The target is a phosphopantetheine-binding protein from an unclassified Streptomyces.

Target sequence: MSEPATNTAAHASAPLTRETLLTDIAEVLDEDPGNIGWDDDLLDVGLDSIRLMHLTVRWRAAGVDIALLDLATETTPGAWWDLIQAADGHRQEATTPPTP

Starting nanobody, numbered sequentially along the chain: DVQLVESGGGLVQPGGSLRLSCAASESLRNIQLIAWYRQGPGEQRELVAVIFSDDIAYYADSVKGRFTISRDNAKNMVYLLMSNLRPEDTAVYYCNRSASSPWGQGTQVTVSS

Co-folded model of the target and the binder:
Amino acid sequence: MSEPATNTAAHASAPLTRETLLTDIAEVLDEDPGNIGWDDDLLDVGLDSIRLMHLTVRWRAAGVDIALLDLATETTPGAWWDLIQAADGHRQEATTPPTP
Amino acid sequence: DVQLVESGGGLVQPGGSLRLSCAASESLRNIQLIAWYRQGPGEQRELVAVIFSDDIAYYADSVKGRFTISRDNAKNMVYLLMSNLRPEDTAVYYCNRSASSPWGQGTQVTVSS
């Protein structure tokens, strides 16, 4: 079901979900997504400069307006999700009806 | 937990240079990332430079080309060499391994003529 090649080919249209966020992180870390907690410090799980750059490039290619330094500020999946949601919220604000 | 202690701040003239030091209480090999942050008067703390254990470094646009971060694993030290200092670089400087880790007291840098 989750084919990595399909995601690469369709990066311009697919939004990032919490599940795909963890899958992307796990793939770069060569880990099982089930072994990565939402509040785990990814630096303790094997994140390094090269892997962080790869994630930054992948997510920017998918249209997420983030920079490497933003990710480096706090290296947990939860903090990254918040950054991605804030970036996506700016893009969606022009087309989505307001929610009360 | 790892203790990080900042030092080396002071008063310097515009265009001057200063080197800040960050002393770690444990081996830097156990610390994948160390960063320098700064907080100016009435401002939020901002990240200015980060260095990874493989010596790859990244910089905020506001300091790129003027600041150099480096690490010396033998001495358990991380340094921030600041050159061509400007009044807007005036801030308390902190080193930390993440924004969620406890902050030290920092070291004051004041750039004034």

Every structure and binding outcome here comes from prediction rather than experiment.

Problem: Does I34V leave predicted binding intact?

Solution: Yes, essentially untouched. Neither isoleucine nor valine at this CDR1 position keeps steady contact with the target. The target's Thr73 trades a backbone hydrogen bond with the binder's Ala99 for one with its Tyr37. The starting design remains the template, the best so far, on which the next mutation is made.

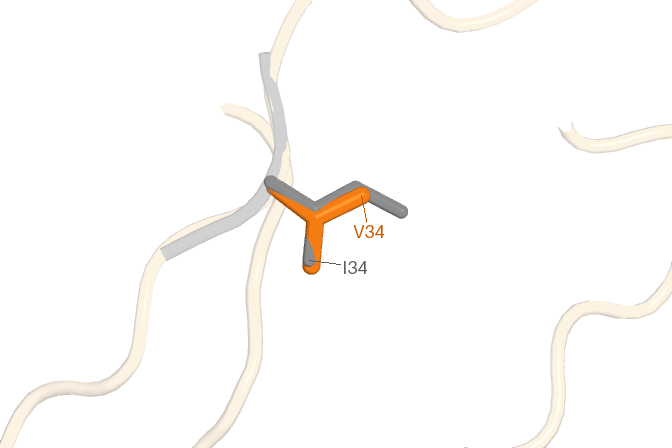
I34V has no target residue near enough to draw; close-ups show old side chains in gray, new ones in orange and the target in blue. The close-ups each come from a single predicted structure, whose polar contacts are dashed; the discussion ignores those that don't recur across predictions.

Problem: Might the S98Y variant be expected to bind more poorly?

Solution: Yes, far poorer binding is expected, and the template stands. Ser98, in CDR3, only grazes the target's Thr73. With tyrosine there, the nanobody cannot be placed reliably, perhaps because a bulky, rigid ring has no room.

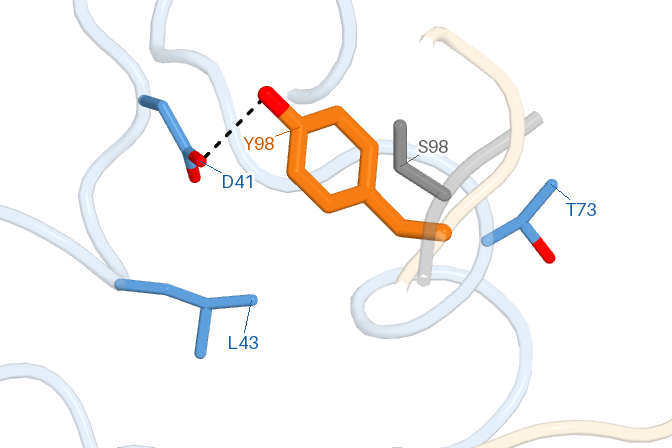
S98Y beside the target's Asp41, Leu43 and Thr73.

Problem: Could D54T give the binder a tighter hold?

Solution: No, a looser hold is predicted, so Asp54 stays. This CDR2 aspartate hydrogen-bonds to the target's Ser49, which the shorter threonine merely brushes. The binder's Gln32 also loses its hydrogen bond to the backbone of target Leu47. New polar contacts with the target's Asp41, Asp44 and Thr73 apparently fail to compensate.

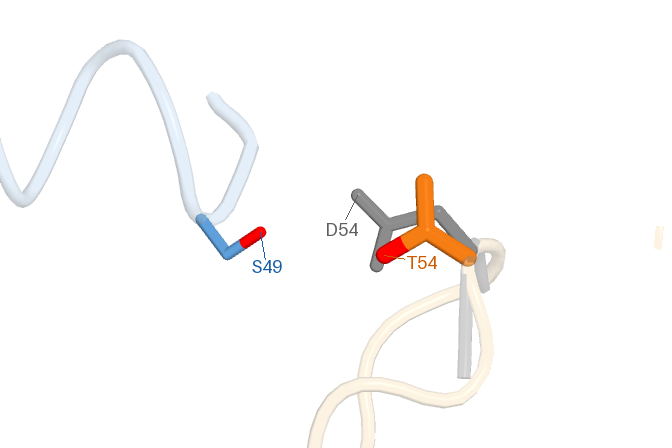
D54T beside the target's Ser49.

Problem: Should Y58F be considered a downgrade?

Solution: No, it is a predicted upgrade and becomes the template. Both rings at this CDR2 position rest against the target's Met53 and Leu68, so the contacts alone don't explain the gain. Tyrosine's hydroxyl may simply be unhelpful beside these nonpolar helix residues.

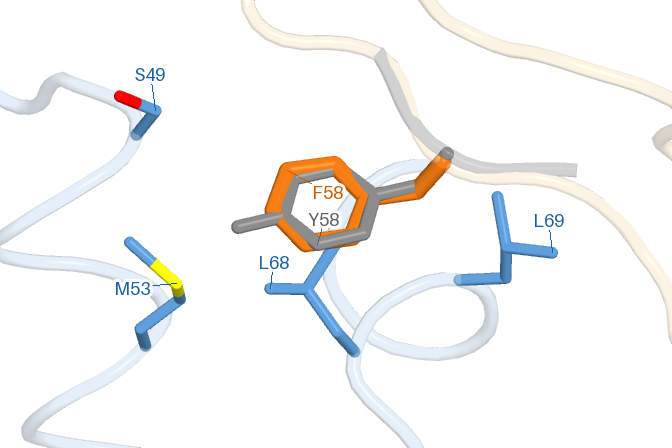
Y58F with the target's Ser49, Met53, Leu68 and Leu69.

Problem: Does F58D improve recognition of the target?

Solution: No, predicted recognition worsens, and Phe58 stays. Aspartate reaches the target's Leu68 and Leu69 but gives up Met53. Putting a small, charged group against leucines in place of a broad ring is probably a poor trade.

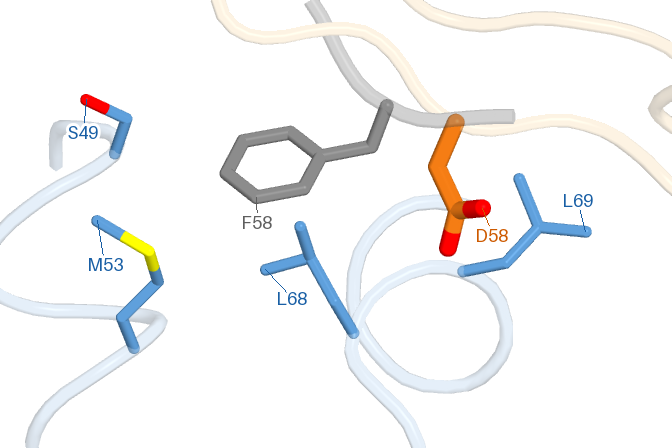
F58D with the target's Ser49, Met53, Leu68 and Leu69.

Problem: Does the R97K variant bind less or more avidly than the template?

Solution: About equally avidly, by prediction, so the template is unchanged. Arg97, in CDR3, forms a salt bridge with the target's Asp44, whereas lysine only skims the target's Leu43. That bridge seems dispensable, at least while the positive charge remains.

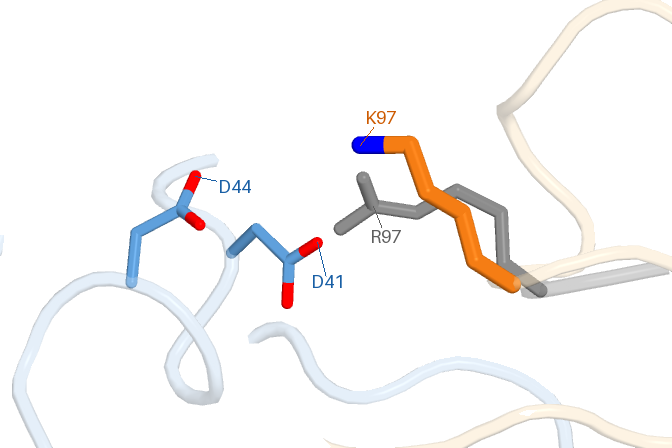
R97K near the target's Asp41 and Asp44.

Problem: Does F52I/F58Y/R97Y/A99Y leave binding intact?

Solution: No, it severely impairs predicted binding and is dropped. In the template, Phe52 lies against the target's Asp48 and Ser49, Phe58 against Met53 and Leu68, Arg97 pairs with Asp44, and Ala99 meets Thr73. The variant finds no dependable position on the target. With CDR2 and CDR3 altered together, no single mutation can be blamed.

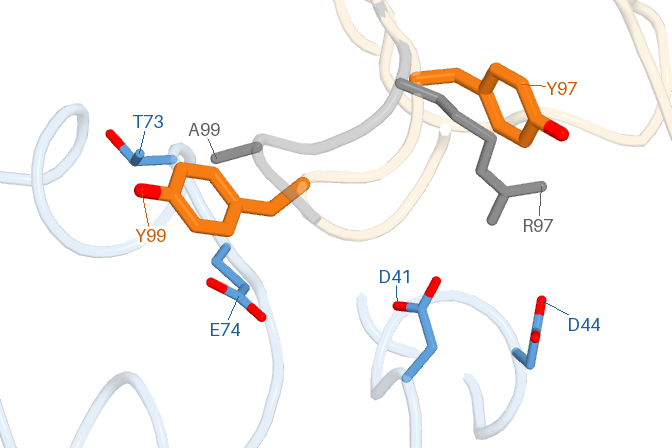
A99Y and R97Y laid onto the template's pose, near the target's Asp41, Asp44, Thr73 and Glu74.

Problem: Might A99Q be expected to weaken binding?

Solution: No, binding should be similar, and Ala99 stays. This CDR3 alanine nestles against the target's Thr73, their backbones hydrogen-bonded. Glutamine keeps the contact without the bond, suggesting some tolerance for a longer, flexible side chain.

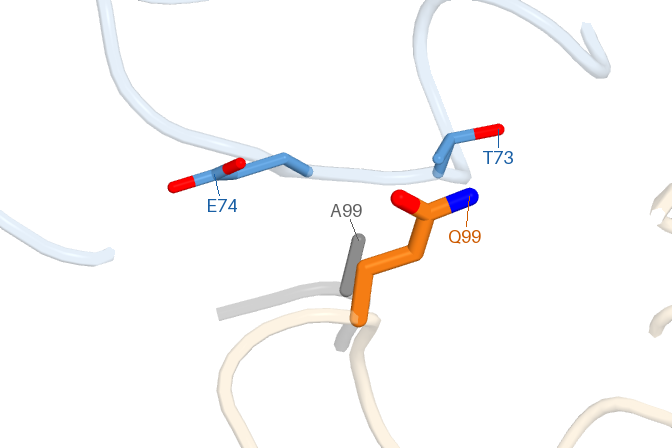
A99Q beside the target's Thr73 and Glu74.

Problem: Could Q32K tighten the hold on the target?

Solution: Yes, a tighter hold is predicted, making this the new template. Gln32, in CDR1, touches the target's Leu43 and Asp48 and hydrogen-bonds to its Leu47 backbone. Lysine retains only the Leu43 contact, while the binder's Ser100 gains a hydrogen bond to the target's Glu74. A positive charge may suit this acidic neighborhood, although no salt bridge appears.

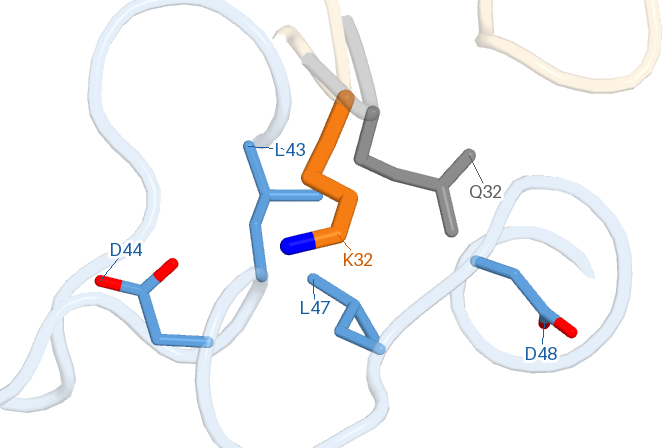
Q32K among the target's Leu43, Asp44, Leu47 and Asp48.

Problem: Is L33F a downgrade from the template?

Solution: Yes, a large predicted downgrade, so Leu33 stays. This CDR1 leucine sits against the target's Leu43, and phenylalanine touches Ala72 as well. However, the hydrogen bonds from the binder's Ala99 and Ser100 to the target's Thr73 and Glu74 disappear. The larger ring may nudge CDR3 out of position.

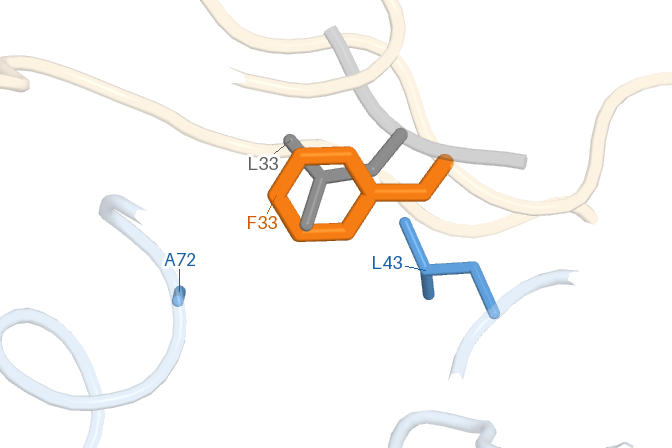
L33F with the target's Leu43 and Ala72.

Problem: Does F58L confer improved recognition?

Solution: No, predicted recognition worsens sharply, and the mutation is discarded. Phe58 here contacts the target's Ser49 and Leu68, while leucine shifts to Leu68 and Leu69. The same CDR3 hydrogen bonds to Thr73 and Glu74 are lost. Hydrophobicity alone seems insufficient at position 58, where a flat ring may help seat the binder.

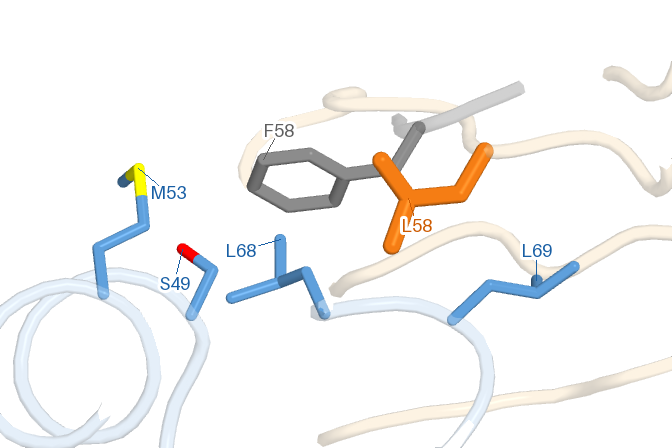
F58L with the target's Ser49, Met53, Leu68 and Leu69.

Problem: Does the L33E variant bind less or more avidly?

Solution: Far less avidly, according to the prediction, and the template holds. Leucine's nonpolar contact with the target's Leu43 gives way to a model with no trustworthy binding position. Burying a carboxylate there, on an already acidic target, is likely costly.

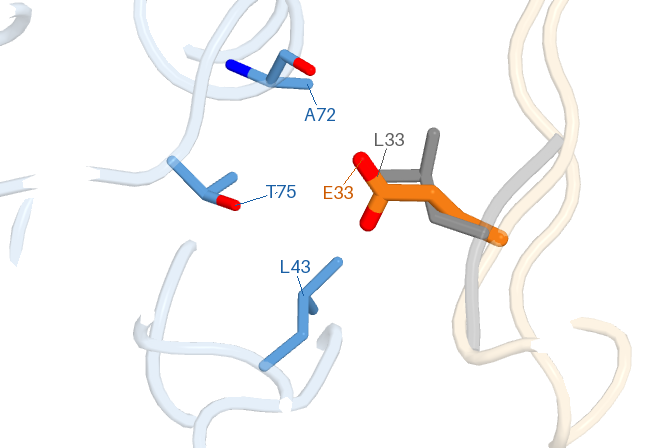
L33E laid onto the template's pose, near the target's Leu43, Ala72 and Thr75.

Problem: Does S53G/F58H/S98K/S101A leave binding intact?

Solution: Yes, it improves predicted binding, and the whole set enters the template. Binder positions 53 (CDR2) and 101 (CDR3) make no lasting target contact before or after. His58 keeps an aromatic ring against the target's Leu68 but lets go of Ser49. Where Ser98 grazed only the target's Thr73, Lys98 also brushes Asp41 and Glu74, plausibly favorable company for a positive charge. The backbone of the binder's Ala99 gains a hydrogen bond to Glu74. Which mutation earns the gain is unresolved.

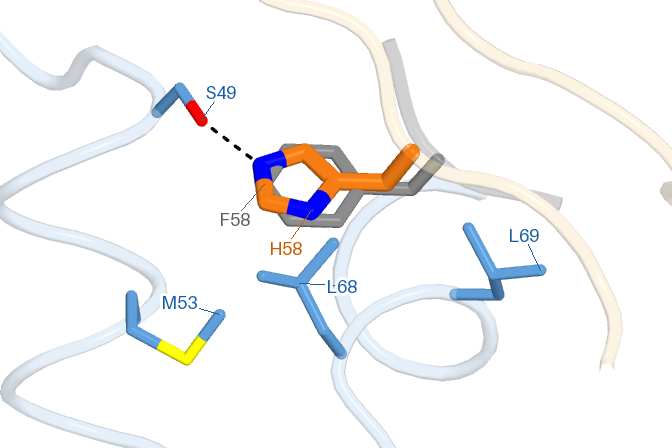
F58H with the target's Ser49, Met53, Leu68 and Leu69.

Problem: Might the L33A variant be expected to bind more poorly?

Solution: Yes, much poorer binding is expected, so it is set aside. Leu33 now spans the target's Leu43 and Ala72, but alanine scarcely reaches Leu43. The binder's Val50 loses the target's Leu69, and backbone hydrogen bonds from Ala99 and Ser100 to the target's Glu74 vanish. An unfilled space here apparently loosens the wider interface.

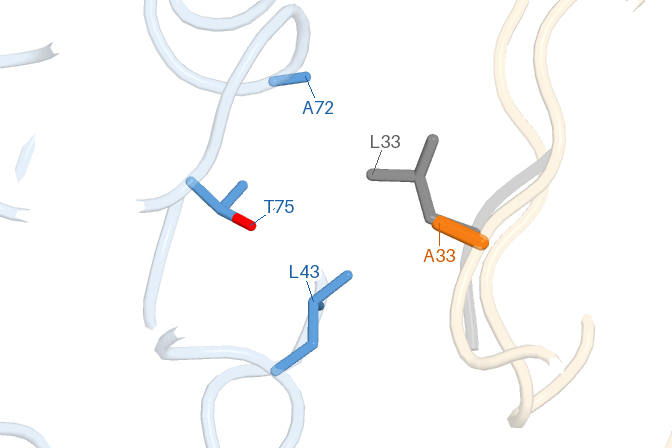
L33A near the target's Leu43, Ala72 and Thr75.

Problem: Could L33H/F52T/D54L/I56G give a tighter hold?

Solution: No, a far looser hold is predicted, and none of it is kept. Besides replacing Leu33, the set removes Phe52's ring from the target's Asp48, Ser49 and Leu52, and alters Asp54 and Ile56, which both border Ser49. No credible docked arrangement emerges. Lost nonpolar packing is a likely cause, but the individual effects cannot be separated.

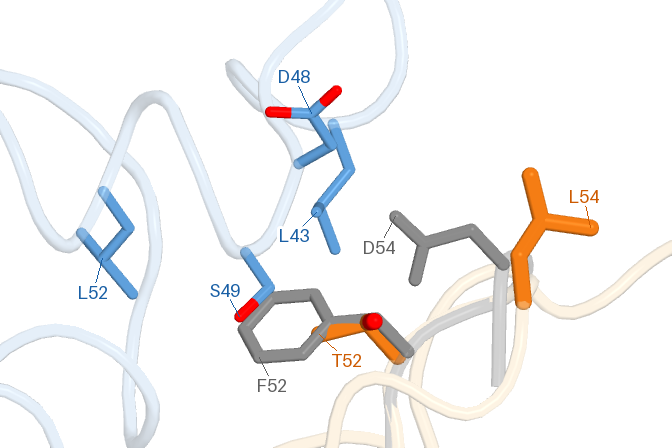
F52T and D54L laid onto the template's pose, near the target's Leu43, Asp48, Ser49 and Leu52.

Problem: Should L33G be considered a downgrade?

Solution: Yes, a steep one by prediction, and Leu33 remains. Glycine loses the target's Ala72 and hardly meets Leu43. In CDR2, Val50 and Phe52 also slip off the target's Leu69 and Asp48, respectively. As with alanine, the missing side chain probably leaves a gap.

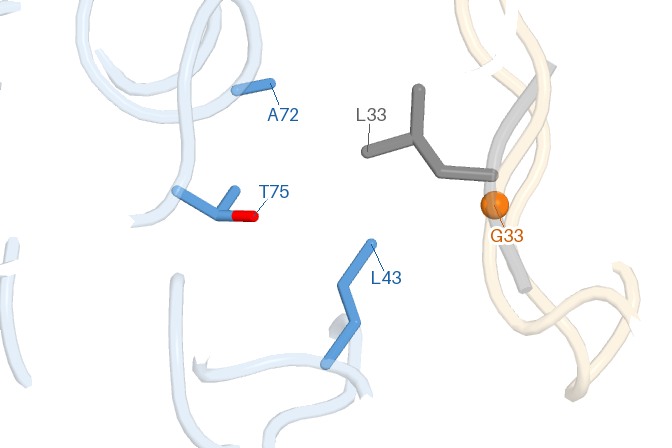
L33G near the target's Leu43, Ala72 and Thr75.

Problem: Does S100H confer improved recognition?

Solution: No, predicted recognition is much worse, so the template is retained. Ser100, in CDR3, hydrogen-bonds to the target's Glu74 through both backbone and side chain. Histidine leans on Glu74 and keeps a side-chain bond, but the backbone bonds to it from binder positions 99 and 100 go. Although His58 picks up the target's Leu69, the bulkier residue at 100 seems to spoil the loop's close fit.

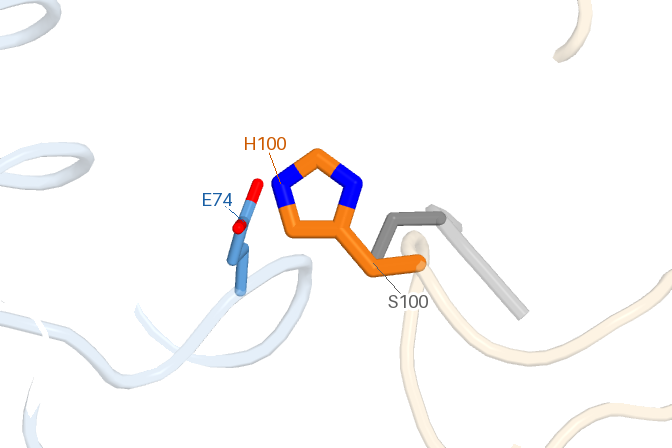
S100H beside the target's Glu74.

The best design overall carries Q32K/S53G/Y58H/S98K/S101A. It is predicted to bind far better than the start, with moderate confidence in the modelled interface.

Final sequence: DVQLVESGGGLVQPGGSLRLSCAASESLRNIKLIAWYRQGPGEQRELVAVIFGDDIAHYADSVKGRFTISRDNAKNMVYLLMSNLRPEDTAVYYCNRKASAPWGQGTQVTVSS

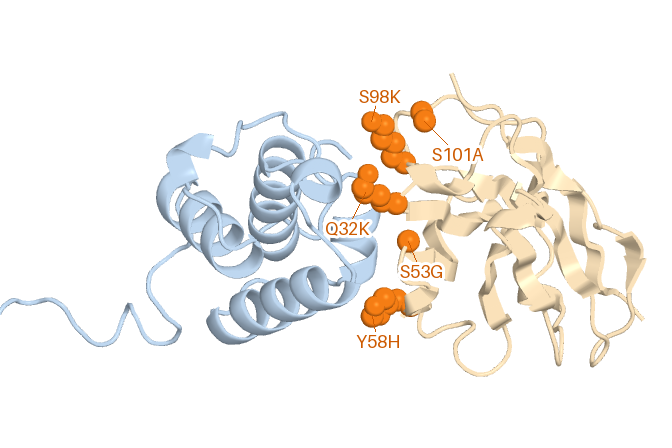
The final complex, with the target in pale blue, the binder in pale orange and side chains that differ from the start as orange spheres.

For this target, the predictions favor a well-fitted nonpolar center. Binder position 33 wants leucine against the target's Leu43 and Ala72, since the larger, smaller and acidic replacements all fare badly. Position 58 favors an aromatic ring on the target's Leu68: phenylalanine beats tyrosine, leucine and aspartate, and histidine works as part of a combination. The binder's Leu47 and Val50 cover the target's Leu69, while Phe52 and Ile56 lie around its Ser49, though none of these is tested alone.

Around that center, the predictions favor lysine at binder position 32, aspartate over threonine at 54, and a small serine at 100, with the CDR3 backbone free to hydrogen-bond to the target's Thr73 and Glu74. Lysine at 98 is compatible with the best design. They argue against tyrosine at 98, histidine at 100, and negative charge at 33 or 58.